Side-chain changes in a nanobody modelled against an ANTAR domain-containing protein

The starting design was a 124-residue nanobody that lay against a largely helical surface of an ANTAR domain-containing protein from an Actinomycetota bacterium. Every structure and every effect on binding described here was computed, and none was measured.

Target sequence: MKSTHDDPTLPEDHDEIKREELEALEREVDGLKTALGTRTLIGKAIGLIIEREGVNETEAFEMLKTMSQHTNVRLRDVAARLAQEAQPAGKQEPEAPPP

Starting nanobody: QVQLQESGGGLVQAGDSLRLSCAASGRIFDYAPMGWFRQAPGKEREFVAGIYYTGRNTHYADFVKGRFTISRDNVKNTVYLQMNSLKPEDTAVYYCAAILLHLGLGREENYDYWGQGTQVTVSS

The two are predicted to dock like this:
């Protein structure tokens, strides 16, 4: 008596399904980390533009997009460049509470 | 291409005033910070003044001491340097420059486009 070995209910098939699910979750987590990092950089760049130009958030975002368009550099890369500029080497949390 | 052209330099007496202009062509002026630098004979080029696109915030080198005012006209795509109470030590070639991907006004390496310069000579 000889059966097929392709039964998907075997324990080894369950382990493969769990491994595929783990790999998919790992990819999703990596994607979320990347998206969070990009959002953080864009937020920092917007804040810097607001400070330097004296504009509102909407105007600052338009300025950031225009910089990206004119240089043909991705928005996140422009934002990263500007955010890096605001962080002096060895900078600590310098917040002093107001009196 | 982006081009910056300075004008308004010349020979003046100590205590006189002079206004430099920098005309920009191309699309650089959309949101670009701008600055003025100068280079005296035998010296390194140094920052004079910088201005953000809206014109609301400016930065000046310490030696300016309120004598110079930077401004811009975004309709004409022109940046100005009003120089008052000129001294012989202000004698230099003055350069206009523009920033493409930075926000720091005082660092020469942040400026991507440069004009050819205009000579300012202040005699005693």

Residues were numbered sequentially along each chain, not by an antibody scheme. In the binder's CDR1, Tyr31 rested on target Met63 and Thr66. In CDR2, Tyr52, Tyr53, Thr54, Arg56 and Asn57 formed hydrogen bonds along the target stretch from Arg52 to Gly54. In CDR3, Leu100 and Leu101 met target Thr71, with Leu101 also reaching Val78, and Leu103 lay against target Leu48, Arg52 and Leu82. Binder His102 hydrogen-bonded to target Arg81 and Glu85, and the backbone of Leu103 and Gly104 also bonded to Glu85. Each variant was built on, and compared with, the best design at that point, called the parent sequence.

With Y52R, predicted binding was much weaker. Binder Tyr52 had lain against target Arg52 and Glu53 and hydrogen-bonded to the former. The new arginine formed a salt bridge with Glu53 but brought its positive charge close to target Arg52. Binder Thr54, His102 and Leu103 each lost a hydrogen bond, although Asn110 gained one. Repulsion and the disturbed bonding probably outweighed the salt bridge.

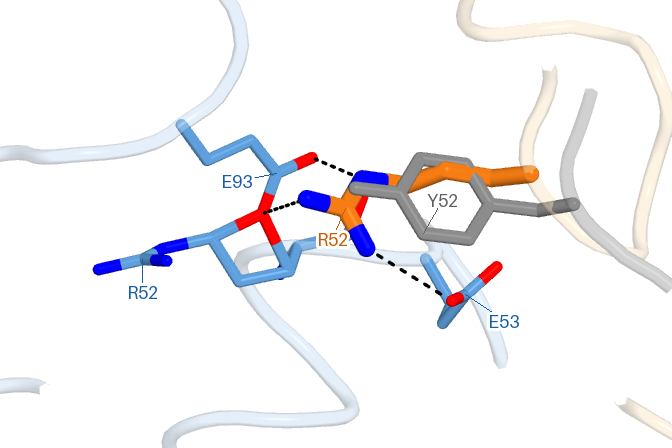
Y52R near target Arg52, Glu53 and Glu93, with the old side chain in gray, the new one in orange and target residues in blue. Only one of the repeated predictions is pictured each time, with dashes for its possible hydrogen bonds; the text goes by what most predictions agree on, which may be fewer bonds.

The Y31L/Y52Q/Y53R variant underperformed by a wide margin in silico. It could not be placed reliably on the target, so its contacts were unknown. Three tyrosines at the interface had been replaced at once, and the loss of their broad rings was a plausible cause, but no single change could be blamed.

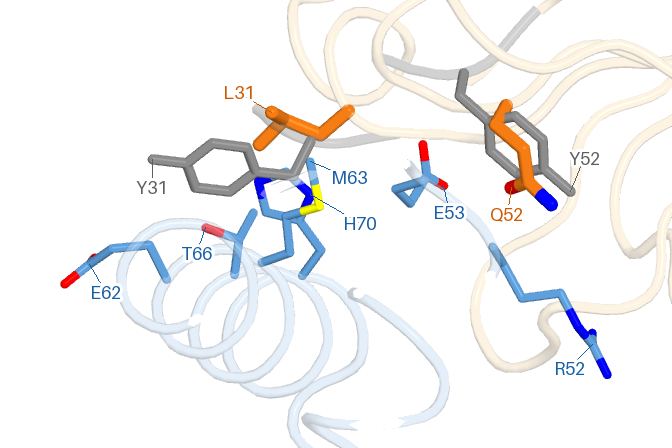
Y31L and Y52Q with target Arg52, Glu53, Glu62, Met63, Thr66 and His70.

N110A left predicted affinity essentially unchanged, and the parent sequence was retained. Asn110 in CDR3 had only grazed target Glu85, and alanine made no lasting contact. Binder His102 meanwhile moved from target Arg81 and Glu85 toward Ile49 and Arg52, which suggested that it had two comparably favorable placements.

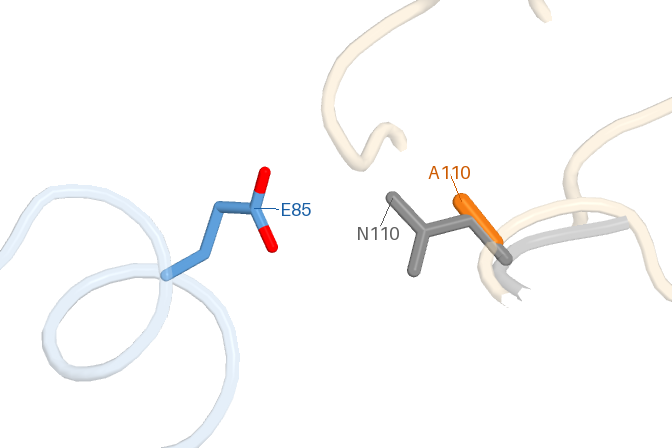
N110A beside target Glu85.

Predicted affinity fell sharply with R27F. Arg27 in CDR1 had made only glancing contact with target His70, and the phenylalanine variant had no dependable binding geometry. So slight a contact did not explain so large an effect.

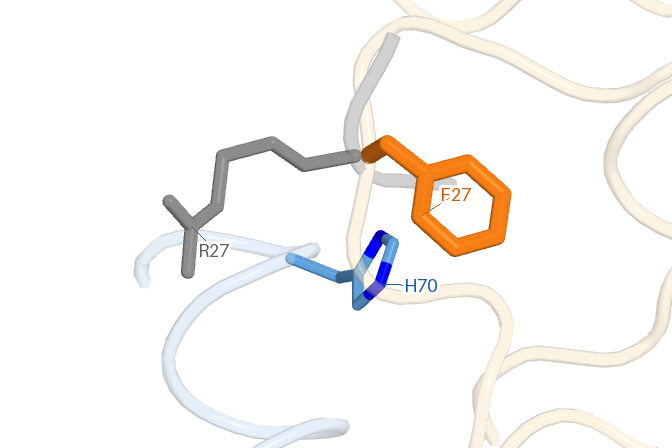
R27F beside target His70.

D30S outperformed the parent sequence in silico and was carried forward. Asp30 in CDR1 had brushed target Thr66 and His70, whereas serine brushed only His70. The contacts did not account for the gain, although removing a negative charge near a glutamate-rich target may have helped.

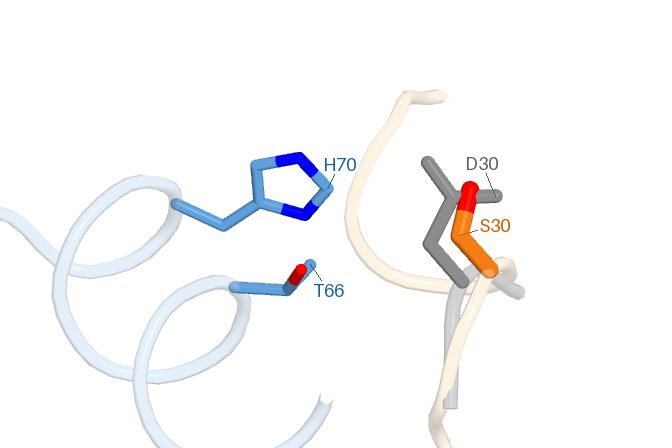
D30S with target Thr66 and His70.

For Y53K, predicted binding was weaker than for the D30S parent sequence. Lysine kept the backbone hydrogen bond from binder Tyr53 to target Glu53 and added contact with Met63, while binder Asn57 settled against target Arg52. Lost contacts therefore offered no explanation. The aromatic ring may have supported the shape of CDR2 better than a flexible, charged chain.

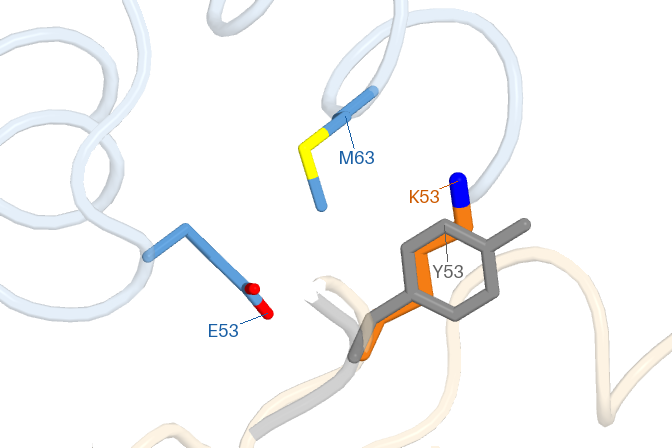
Y53K with target Glu53 and Met63.

L101F lowered predicted affinity. Binder Leu101 had nestled against target Thr71, Val78 and Arg81, and phenylalanine kept all three while reaching Val73. However, binder Leu100 lost Thr71 and His102 no longer lay against Arg81. The larger ring appeared to gain its extra contact by displacing its neighbors.

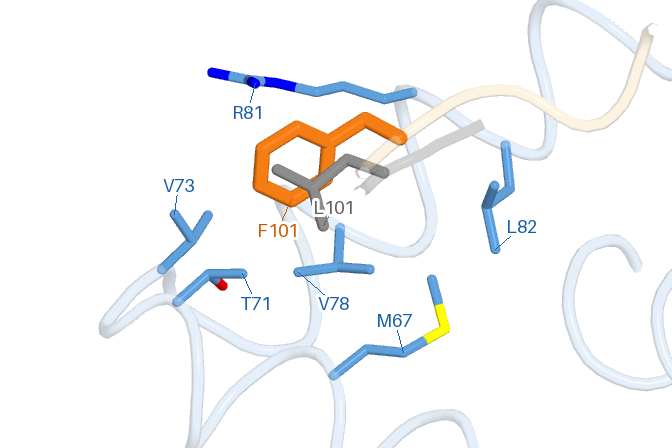
L101F among target Met67, Thr71, Val73, Val78, Arg81 and Leu82.

R27Q/Y53K/H102N markedly underperformed the parent sequence in silico. The binder shifted, and Gln27 lacked the contact that Arg27 had made with target His70. Asn102 only skimmed target Met67, Leu82 and Glu85, where histidine had touched Arg81 and hydrogen-bonded to Glu85. Lys53 kept its backbone bond, but Leu103 lost its own to Glu85. Y53K had been unfavorable alone, while the shares of the other changes could not be separated.

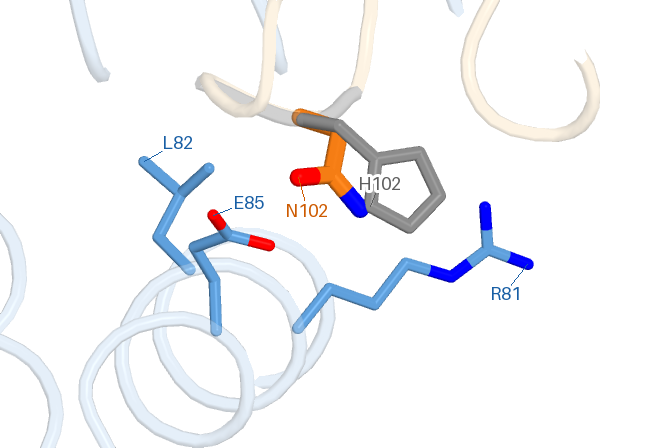
H102N with target Arg81, Leu82 and Glu85.

L105E gave far weaker predicted binding. Leu105 in CDR3 had no persistent target contact, yet the variant could not be positioned with confidence. The contacts left this unexplained, though a new carboxylate might have been repelled by target Glu85 nearby or altered the loop's conformation.

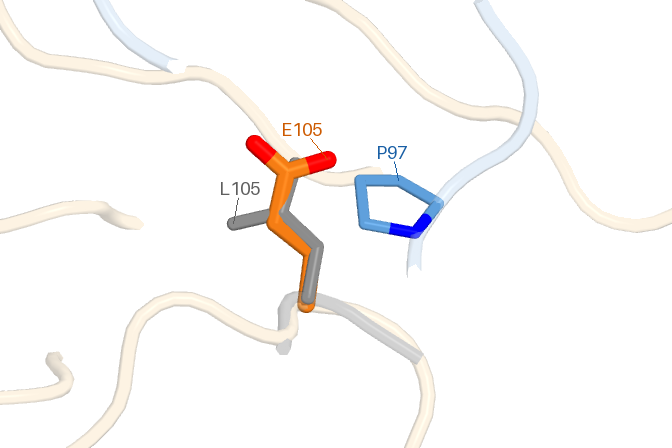
L105E near target Pro97, with the variant laid onto the parent sequence's pose.

With Y52F/L101F/L105V, predicted affinity dropped steeply. No reliable complex emerged. Phenylalanine at binder position 52 lacked the hydroxyl that had presumably bonded to target Arg52, L101F had already been unfavorable alone, and L105V altered a residue without regular target contact. The value of the hydroxyl was therefore not isolated.

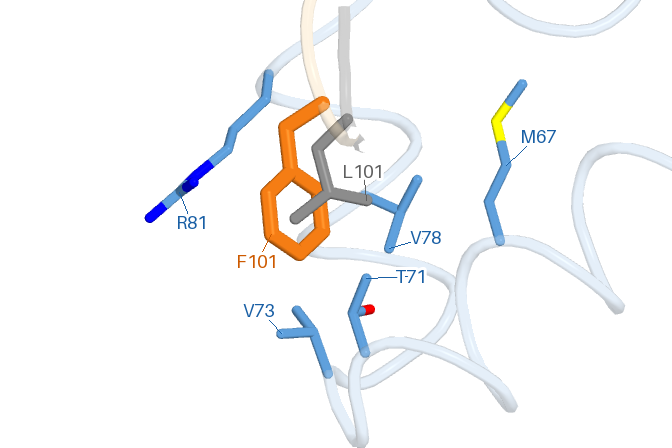
L101F with target Met67, Thr71, Val73, Val78 and Arg81.

L100Q/L101I/R107K performed about as well as the parent sequence in silico and was not adopted. Gln100 still met target Thr71, and Ile101 kept Thr71 and Val78 while exchanging Arg81 for Leu82. Neither residue at binder position 107 engaged the target steadily. The binder moved, and His102 left target Arg81 and Glu85 to hydrogen-bond with Arg52 and Glu53, again suggesting an even trade between two placements.

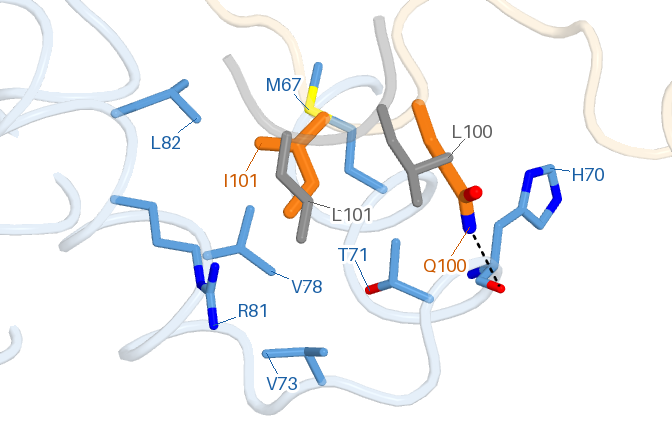
L100Q and L101I with target Met67, His70, Thr71, Val73, Val78, Arg81 and Leu82.

Predicted binding was substantially weaker for Y31F/G104Y/L105R. The changes removed a hydroxyl from the ring facing target Met63 and Thr66, put a large ring at the glycine bonded to Glu85, and added a charge beside it. Without a trustworthy model of the complex, their effects could not be told apart.

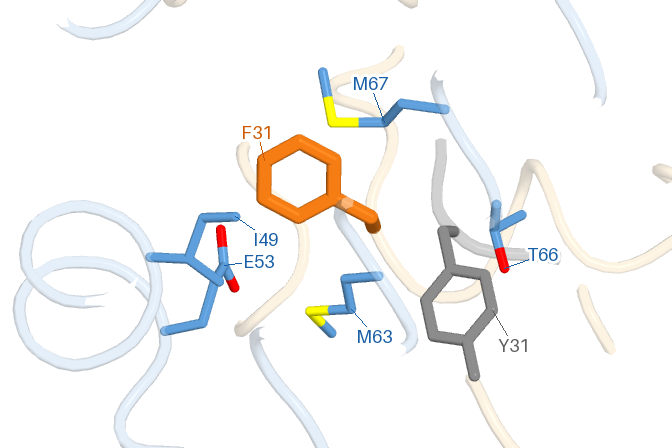
Y31F with target Ile49, Glu53, Met63, Thr66 and Met67.

Predicted affinity rose with G104I, which joined D30S in the parent sequence. Gly104 had engaged target Glu85 through a backbone hydrogen bond, whereas isoleucine laid its side chain against that residue. Binder Asn110 gained a hydrogen bond to Glu85, and His102 lost contact with Arg81. The branched side chain probably covered surface that glycine could not reach, and it may also have stiffened CDR3.

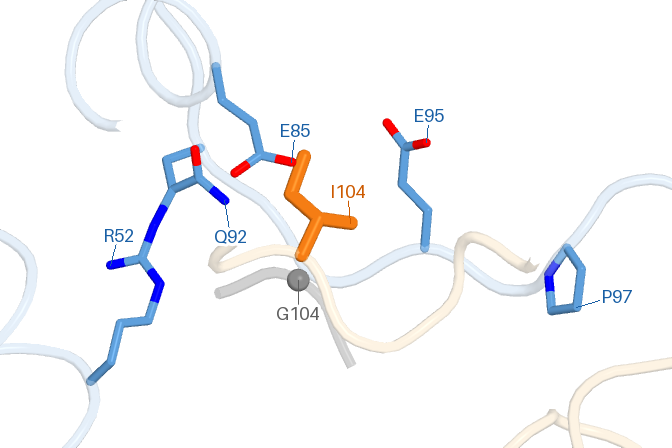
G104I with target Arg52, Glu85, Gln92, Glu95 and Pro97.

R56F/I99Q/H102N outperformed the parent sequence in silico, and all three changes were kept. Phe56 gave up the arginine's hydrogen bond to the backbone of target Gly54 and lay across Glu53 and Gly54. Binder position 99 remained without steady contact. As the binder shifted, Asn102 left target Glu85, tucked against Ile49 and Met67, and hydrogen-bonded to Glu53 and, through backbone, to Arg52. Binder Leu103 gained contact with target Arg81 and Glu85, and Asn110 bonded to Arg81. In exchange, binder Arg27 lost a backbone bond to His70, and Leu101 left Thr71 and Val78. No change could be credited alone, and H102N had also appeared in a much poorer variant, so its value may have depended on context.

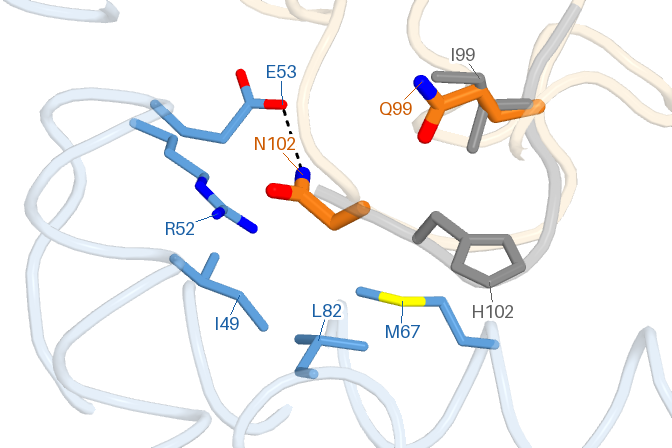
H102N and I99Q with target Ile49, Arg52, Glu53, Met67 and Leu82, with the old binder laid onto the new pose.

T54K caused a large fall in predicted affinity. Binder Thr54 had held target Glu53 through both side-chain and backbone hydrogen bonds. Lysine kept only a backbone bond and extended to Val55 and a salt bridge with Glu59. The binder shifted, restoring the earlier Arg27 and Leu101 contacts, but Phe56 lost Glu53, Asn57 lost a bond to the Glu51 backbone, and Asn102 lost Ile49. The short hydroxyl side chain seemed to anchor CDR2 in a way that the salt bridge could not replace.

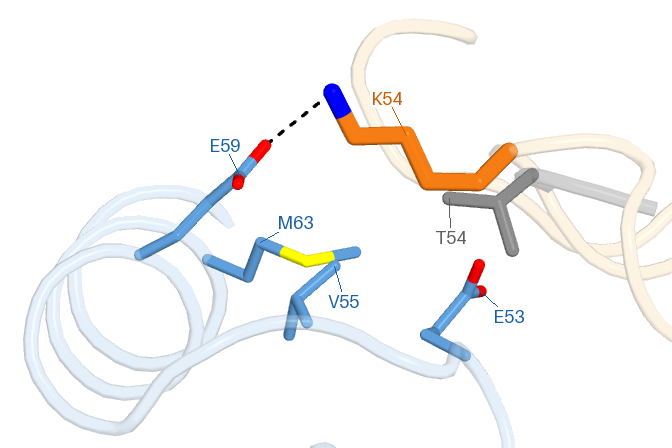
T54K with target Glu53, Val55, Glu59 and Met63.

Y52R, made in this later parent sequence, underperformed in silico. The hydrogen bond to target Arg52 again gave way to neighboring positive charges, this time without a salt bridge to Glu53. Binder Leu101 regained target Val78, but Asn102 lost Ile49. Charge repulsion was a reasonable inference in both backgrounds.

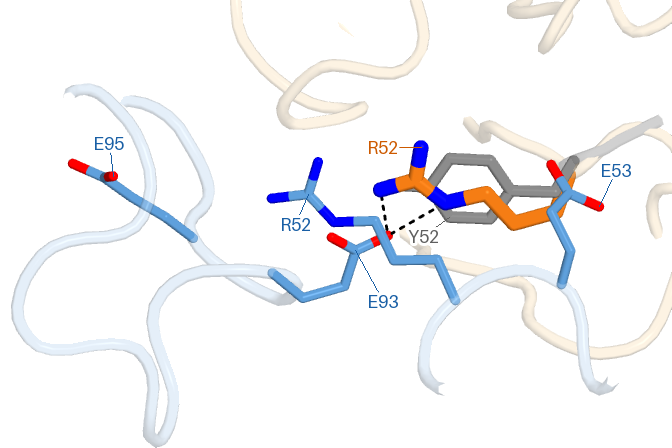
Y52R with target Arg52, Glu53, Glu93 and Glu95.

The best design overall carried D30S/R56F/I99Q/H102N/G104I. Its predicted binding was much stronger than that of the starting design, and its interface was modelled with confidence.

Final nanobody: QVQLQESGGGLVQAGDSLRLSCAASGRIFSYAPMGWFRQAPGKEREFVAGIYYTGFNTHYADFVKGRFTISRDNVKNTVYLQMNSLKPEDTAVYYCAAQLLNLILGREENYDYWGQGTQVTVSS

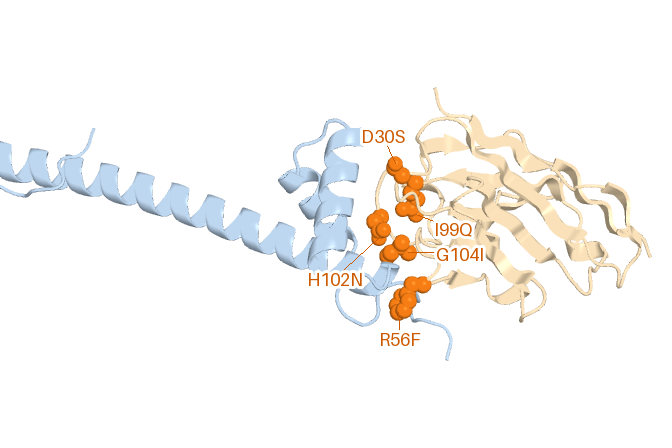
The whole final complex, with the target in pale blue, the binder in pale orange and side chains that differ from the start as orange spheres.

The predictions favored a binder that held target Arg52 and Glu53 with uncharged hydrogen-bonding groups: tyrosine at binder position 52 and threonine at 54, supported by Tyr53 and Asn57. In the best combination, Phe56 and Asn102 extended this patch, and Tyr31 covered target Met63 and Thr66. Along target Met67, Thr71, Arg81, Leu82 and Glu85, the models favored aliphatic side chains at binder positions 101, 103 and 104, with Asn110 bonding to Arg81 and Glu85. Serine was preferred to aspartate at position 30. The changes to avoid in silico were arginine at 52, lysine at 53 or 54 and phenylalanine at 101, even where they added a salt bridge or extra contact. Phenylalanine at 27 and glutamate at 105 were also strongly disfavored, although those positions had little or no contact with the target.